# Designing a helical minibinder against archease

A phenylalanine sat at the centre of this site on the protein archease, on a helix lined with acidic side chains and flanked by a strand and loops. The binder was a 63-residue miniprotein that faced it with two helices.

Target sequence: MEEKLPAYEENTSGYHNVIKKFEYLDHTADVQIHSWGDNIEETFEQAAMAMFNYMTDIDGVRPVKTVEITAEGTDYMSLLFHFMDEFLFLSSCDDFFMAREIKITNFDRENWRMEALGYGEDFNQERHGGKGTEVKAITYSAMQVIESEAKSEIFVIVDI

Starting binder: QRRRLRERLRRLYKAFRDYASEFFRAYHRLKRRHGNGVSSELEDLYEAIRDARYFLRRLLRRQ

Predicted starting complex, target first:
Amino acid sequence: MEEKLPAYEENTSGYHNVIKKFEYLDHTADVQIHSWGDNIEETFEQAAMAMFNYMTDIDGVRPVKTVEITAEGTDYMSLLFHFMDEFLFLSSCDDFFMAREIKITNFDRENWRMEALGYGEDFNQERHGGKGTEVKAITYSAMQVIESEAKSEIFVIVDI
Amino acid sequence: QRRRLRERLRRLYKAFRDYASEFFRAYHRLKRRHGNGVSSELEDLYEAIRDARYFLRRLLRRQ
């Protein structure tokens, strides 16, 4: 039902105003993503957005295509792993989708299942090439998922 | 012919990914429990499985 997925809502400045709640921490061989948010969903969204931003500048990704993923786990850590890996898979095969922004539309806390939309476009060598590094894998190394009422945080290392 | 190969590879990737996820989770538990006591052979196996998944995903790239 891709044709019935919600379209990206454009802000008043067009496509240049991605809110980023993540940073990259120093690491010798891999990249450690630190993301945060007002809730766990936003924090997951930001972690996956950070992964895409490392591969290409997401401010340059046009939100003209909407994709949907479903991820399942047995706890927060495996859920995060699969959530990011579903998006990584889309960037690695077929049309090489790159997300500008990600929105979780459902989180079933009982069954550790998330549904999310990615807004972006397929990789374009002219606009996106040479602006980042390929992510090879999500890892459990040093992974932390911290949920609190005021602020949630994620630390996740991706292999490059 | 090529489309059929890619569809088979996609199914293989997803099946391998699911299996590998269980292995990675188990590996992580061992790493937490034993720290630097995890053998180099187990670390090599972890990396081999991770790399195999990565290369299988790369076979799904459009040429």

All structures and binding outcomes here were computed by prediction, and none was measured experimentally.

That phenylalanine, the target's Phe89, was initially surrounded by binder residues Arg10, Tyr13, Lys14, Arg57 and Leu60. Each variant was compared with its parent, the best design up to that point. Changes were always in the binder, and every residue numbered above 63 belongs to the target.

## The acidic loop and the central helix

Arg6Phe/Arg10Ile/Arg62Gln was predicted to bind more weakly. Arg6 and Arg10 had formed salt bridges with the target's Asp94, and Arg62 with Asp95. The variant could not be placed reliably, perhaps because neutral side chains left this acidic loop without charged partners.

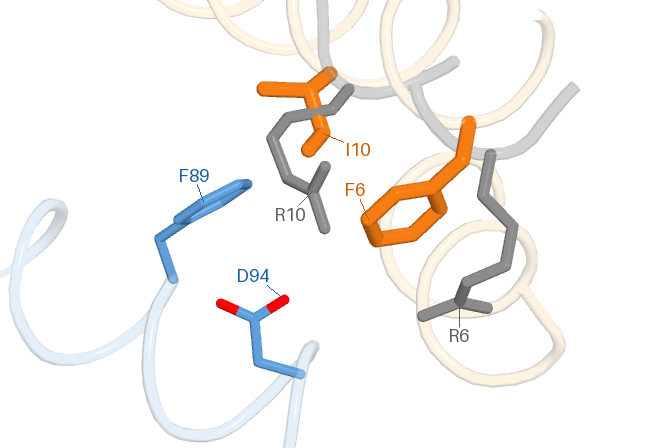
Arg10Ile and Arg6Phe near target Phe89 and Asp94, with old side chains gray, new ones orange and target residues blue. In every panel, a dashed line is a polar contact in that particular model; some don't hold up in repeat predictions, and the text doesn't count them.

Arg17Ile brought a predicted gain and became the parent. In the first helix, the arginine had paired with the target's Asp85 and Glu86, whereas isoleucine rested against Phe81 and Asp85. Binder Lys14 took over the Glu86 salt bridge, and Asp18 gained a hydrogen bond to His82. The change probably added hydrophobic contact at little electrostatic cost.

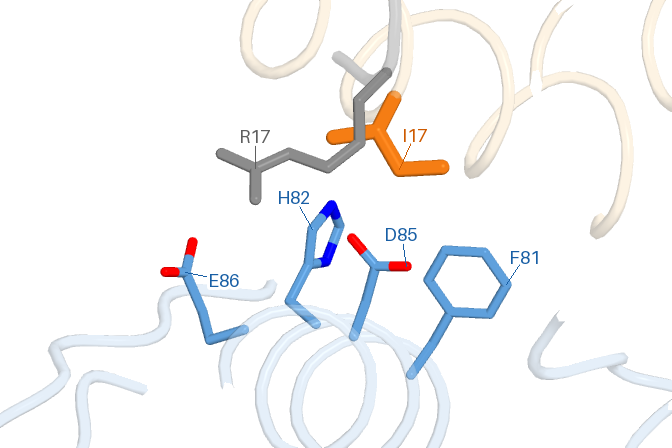
Arg17Ile with target Phe81, His82, Asp85 and Glu86.

Tyr13Phe/His28Arg/Arg61Tyr was expected to be a far weaker binder. It removed the hydroxyl that bonded to target Asp85, the histidine lying against Tyr140 and Ser141, and the charge paired with Glu134. No dependable binding mode emerged, and the three effects could not be separated.

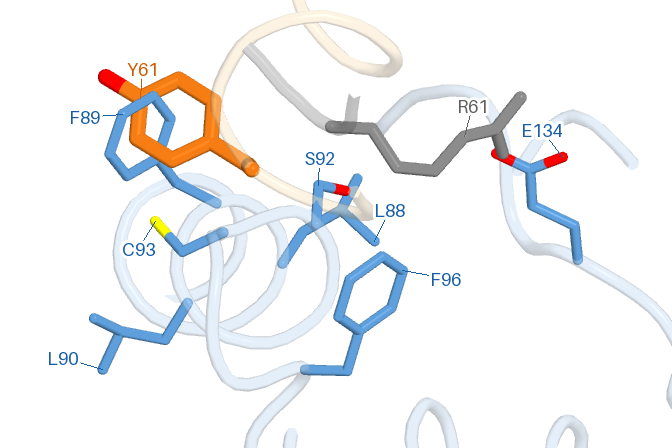
Arg61Tyr, overlaid on the parent's pose, with target residues including Phe89, Phe96 and Glu134.

Ser21Glu was predicted to be harmful. The serine had touched target Phe81 and hydrogen-bonded to Tyr140. A longer, charged side chain may have suited that aromatic patch poorly, but the variant's placement was too uncertain to tell.

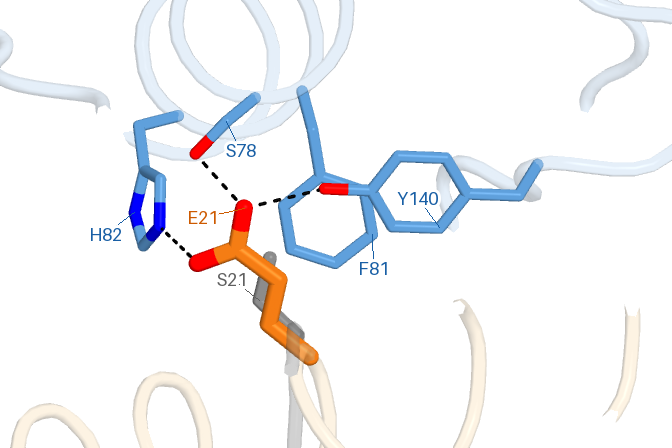
Ser21Glu with target Ser78, Phe81, His82 and Tyr140.

Arg6Asn/Tyr13Trp gave a large predicted loss. Asparagine could not supply the charge that had paired with target Asp94, and tryptophan put a bulkier ring where tyrosine had met Asp85 and Phe89. Either could have mattered, and the complex was too uncertain to show new contacts.

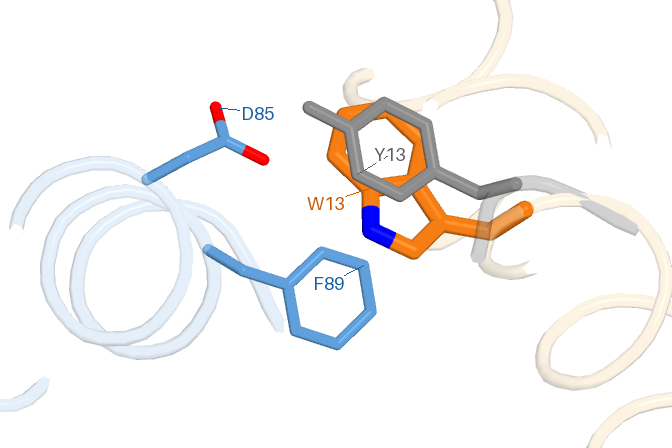
Tyr13Trp beside target Asp85 and Phe89.

## The aromatic patches and the neighbouring strand

With Phe24Ser/Leu60Ile, the modelled interface improved greatly, and both changes were carried forward. Ser24 stayed against target Tyr140 but gave up the phenylalanine's contact with Phe81, while Ile60 kept Phe89 and also reached Cys93. Along the binder's second helix, Arg53 now met Phe81, Arg50 met Ala137, and Tyr54 bonded to Glu134. Removing the large ring may have let that helix settle closer, although neither change was tested alone.

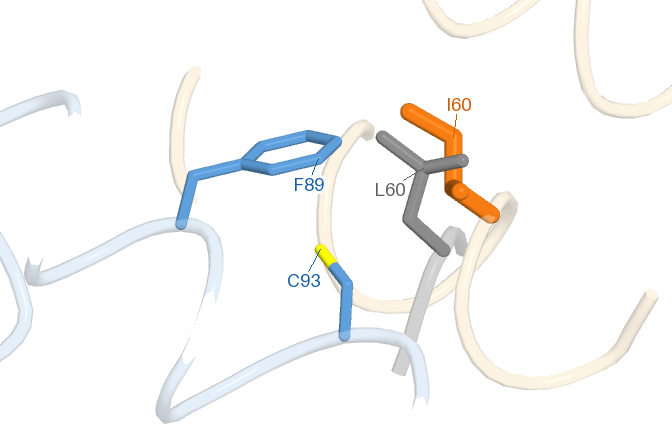
Leu60Ile beside target Phe89 and Cys93.

Arg50Leu/Tyr54Trp left predicted binding about the same and was not kept. Leucine lost the salt bridge to target Asp159 and only grazed that residue and Ala137. Tryptophan preserved the tyrosine's contacts with Glu134 and Lys136, and a new salt bridge from binder Asp51 to Lys136 may have offset the loss.

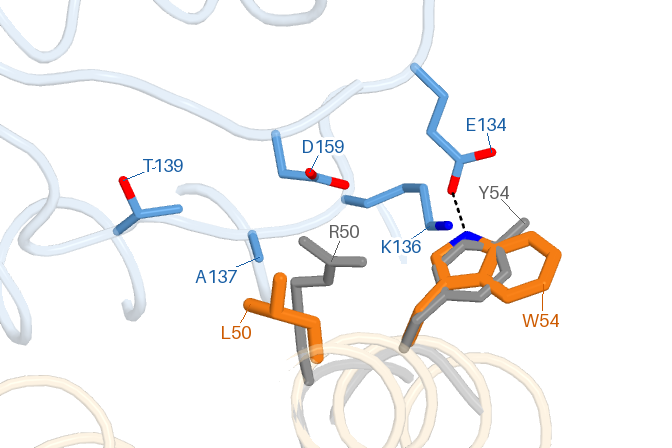
Tyr54Trp and Arg50Leu with target Glu134, Lys136, Ala137, Thr139 and Asp159.

Arg50Met was predicted to bind more weakly. Methionine found no lasting partner where arginine had engaged target Ala137 and Asp159, and binder Arg25 lost touch with Met77. Here, apparently, nothing compensated for the missing salt bridge.

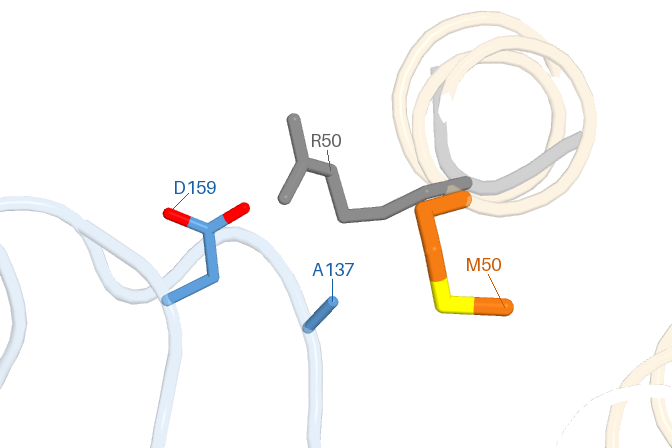
Arg50Met near target Ala137 and Asp159.

The modelled interface deteriorated sharply with Tyr13Phe/Lys14Ala/Arg32Leu. Tyr13 had held target Asp85 and Phe89, and Lys14 had paired with Glu86, but neither replacement kept a stable contact. Position 32 had none before or after. The binder shifted, losing contacts with Asp94, Phe89 and Phe81 while forming others through its second helix. This suggested that the polar groups at 13 and 14 had helped hold it in register.

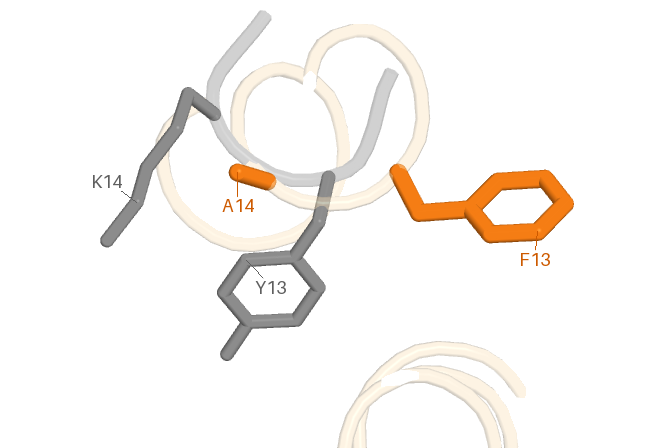
Tyr13Phe and Lys14Ala, with the parent overlaid on the new pose and no target residue near enough to draw.

Tyr54Trp alone was predicted to be harmless but no better, so the parent stayed. Like tyrosine, tryptophan offered an aromatic face and a hydrogen-bond donor, and it made the same contacts with target Glu134 and Lys136.

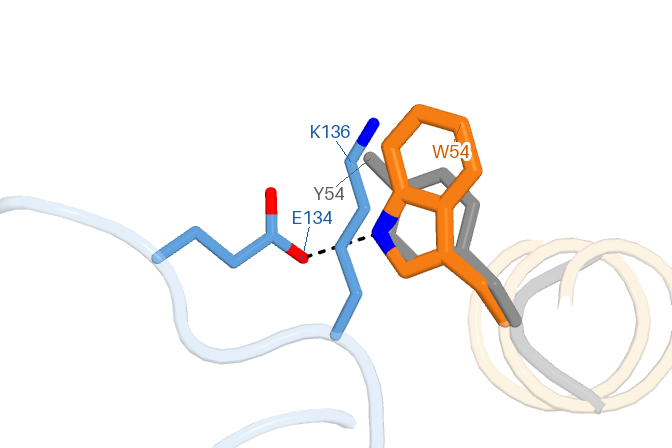
Tyr54Trp beside target Glu134 and Lys136.

## Around Tyr140 and the rim of the site

Ser21Glu, now on the parent carrying Ser24, gave a predicted loss. Glutamate hydrogen-bonded to target Ser78 and Tyr140 and lay against Phe81, His82 and Tyr140. However, binder Ser24 lost its contact with Tyr140, as did Arg25 with Met77. Stripping water from a carboxylate may have cost more than the new contacts repaid.

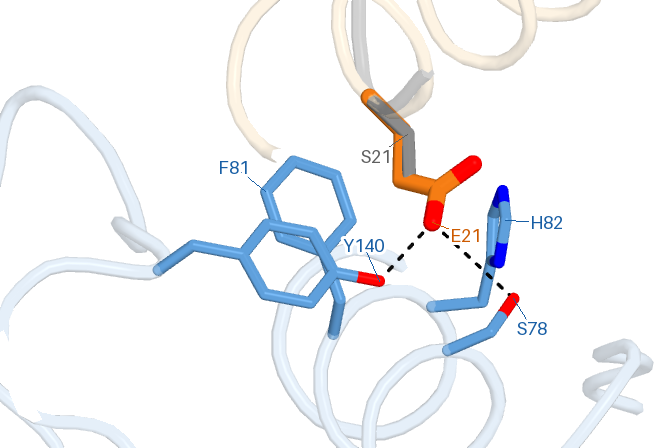
Ser21Glu among target Ser78, Phe81, His82 and Tyr140.

Arg10Lys/His28Gln/Tyr54Trp was predicted to bind more tightly and became the parent. Each replacement kept its predecessor's target partners: Phe89 and Asp94 for Lys10, Tyr140 and Ser141 for Gln28, and Glu134 and Lys136 for Trp54. Binder Asp51 gained a salt bridge to Lys136, which may have helped. Since Tyr54Trp alone had been neutral, the gain apparently needed at least one of the other changes.

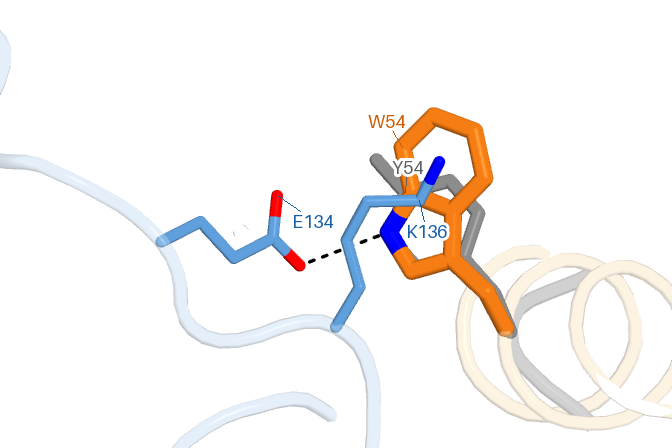
Tyr54Trp with target Glu134 and Lys136.

Ser21Glu/Arg53Ser was expected to be a weaker binder. Glu21 again bonded to target Ser78 and Tyr140. Arg53 had spanned the site, touching Phe81 and Ala137, pairing with Asp85 and bonding to the Ile138 backbone, whereas serine merely brushed Lys136 and Ala137. With Glu21 also present, the cost of losing that span remained unknown.

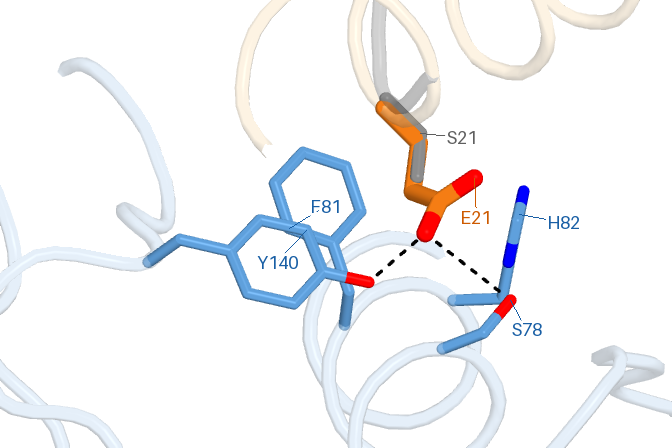
Ser21Glu near target Ser78, Phe81, His82 and Tyr140.

Lys14Arg/Ser21Glu produced a large predicted loss. Arg14 retained the salt bridge to target Glu86, Glu21 bonded to Ser78 and Tyr140, and binder Asp51 lost its pairing with Lys136. These contacts did not explain the size of the drop.

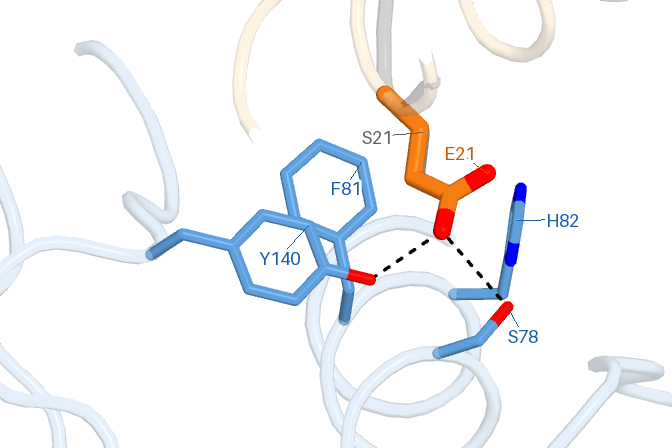
Ser21Glu alongside target Ser78, Phe81, His82 and Tyr140.

Lys14Arg/Arg62Asn made little predicted difference and was not adopted. Either positive side chain at 14 paired with target Glu86, and position 62 had no persistent contact in parent or variant. That pointed to Glu21 as the main liability in the preceding variant.

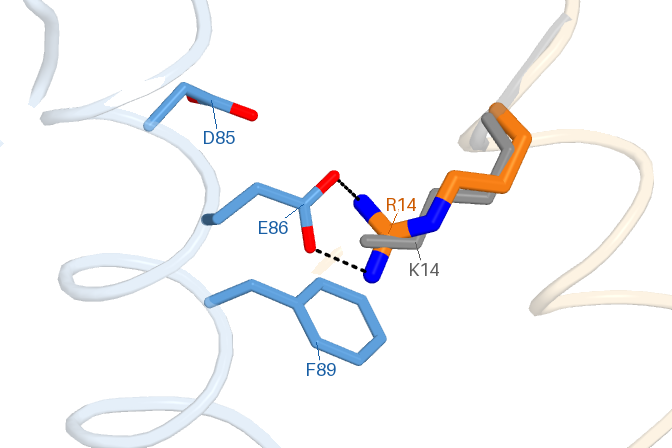
Lys14Arg with target Asp85, Glu86 and Phe89.

Ser21Glu/Phe55Arg was predicted to bind far more weakly. Glu21 hydrogen-bonded to target Ser78, His82 and Tyr140, while neither residue at 55 engaged the target steadily. Binder Arg57 gained a bond to the Val135 backbone, but Gln28 lost Ser141, Arg50 lost Ala137 and Asp51 lost Lys136, suggesting that both helices sat less well.

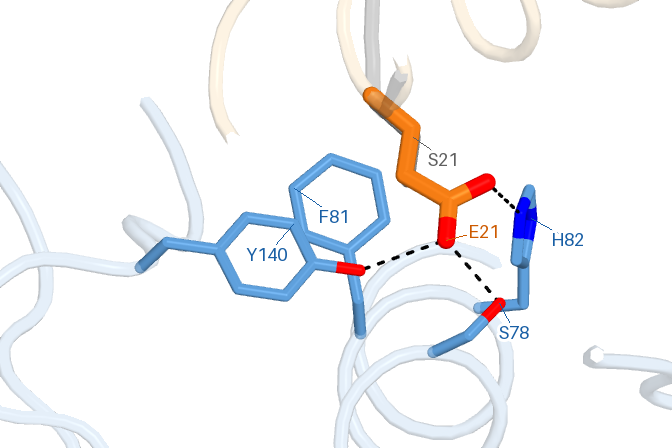
Ser21Glu and the target's Ser78, Phe81, His82 and Tyr140.

Ser21Glu by itself was predicted to be harmful on this parent. It added contacts with target Ser78 and His82, yet the salt bridges from binder Asp51 to Lys136 and Arg61 to Glu134 disappeared. Accommodating glutamate may have disturbed distant parts of the interface.

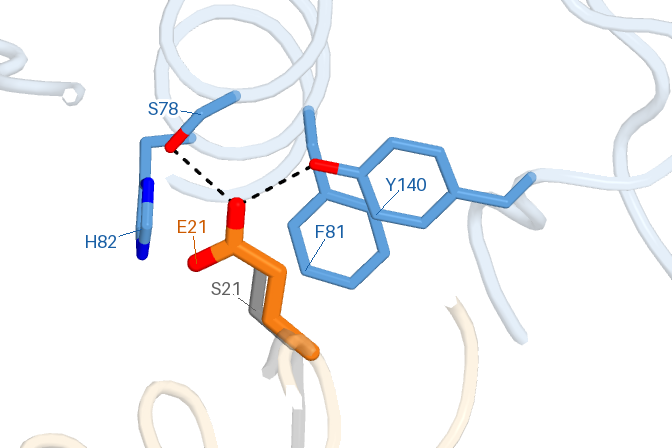
Ser21Glu beside target Ser78, Phe81, His82 and Tyr140.

Trp54Glu was expected to bind about as well as the parent, which was retained. Glutamate still lay against target Lys136, but it replaced the hydrogen bond to Glu134 with a close approach of like charges, and the Asp51 salt bridge was lost. The contacts did not account for this tolerance.

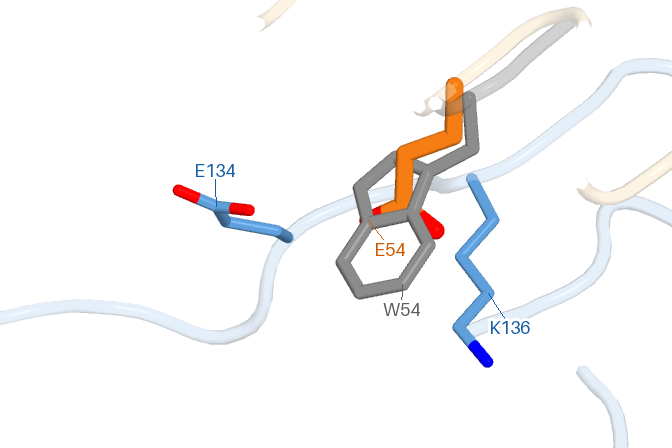
Trp54Glu beside target Glu134 and Lys136.

With Ser21Glu/His34Leu/Asn36Asp, the modelled interface deteriorated. Binder positions 34 and 36 made no lasting target contact before or after. Glu21 bonded to Ser78 and Tyr140, Arg61 gained a bond to the Ser92 backbone, and Asp51 lost Lys136. Given its behaviour alone, Glu21 was the likeliest cause.

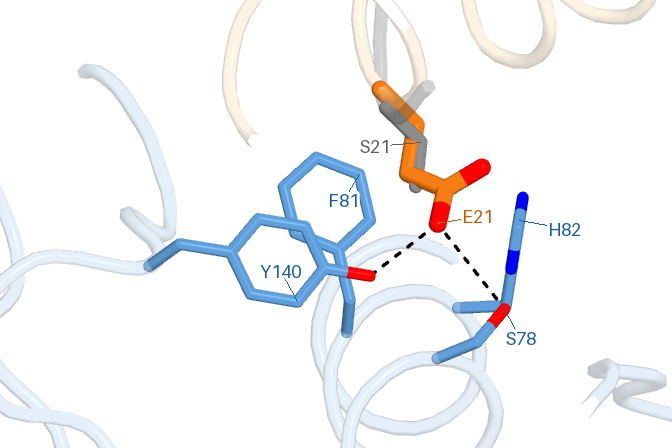
Ser21Glu shown with target Ser78, Phe81, His82 and Tyr140.

## The whole interface

The best design carried Arg10Lys/Arg17Ile/Phe24Ser/His28Gln/Tyr54Trp/Leu60Ile. Its interface was modelled with confidence, and it was predicted to bind far more tightly than the starting design.

Final binder: QRRRLRERLKRLYKAFIDYASEFSRAYQRLKRRHGNGVSSELEDLYEAIRDARWFLRRLIRRQ

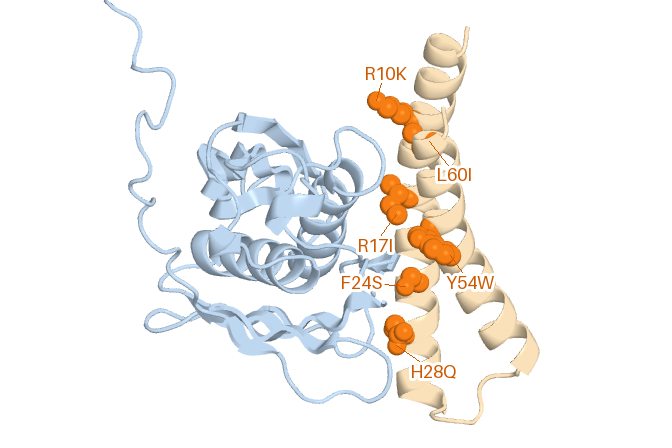
The final complex, with the target pale blue, the binder pale orange and side chains that differ from the start as orange spheres.

The predictions favored compact hydrophobic contacts with the target's central helix: Ile17 against Phe81, and Ile60 against Phe89 and Cys93. Beside Tyr140 they favored small residues, with serine at both 21 and 24. Only Ile17 was isolated as a gain, since Ser24 and Ile60 arrived together.

Around that core, the favored design met the target's acids with positive side chains: 6 and 10 for Asp94, 14 for Glu86, 50 for Asp159, 53 for Asp85 and 61 for Glu134. Lysine or arginine served at 10 and 14. Tyr13 supplied a ring for Phe89 and a hydroxyl for Asp85, and Arg57 linked the target's helix to its strand. Position 54 was permissive, accepting tyrosine, tryptophan or glutamate.

The clearest thing to avoid was glutamate at 21, which was predicted to weaken binding on every parent tried, even when it made more hydrogen bonds. The predictions also disfavored methionine at 50 and the joint removal of the arginines facing the acidic loop. Every variant that replaced Tyr13 suffered a large predicted loss, though always alongside other changes, so keeping that tyrosine was the safer choice.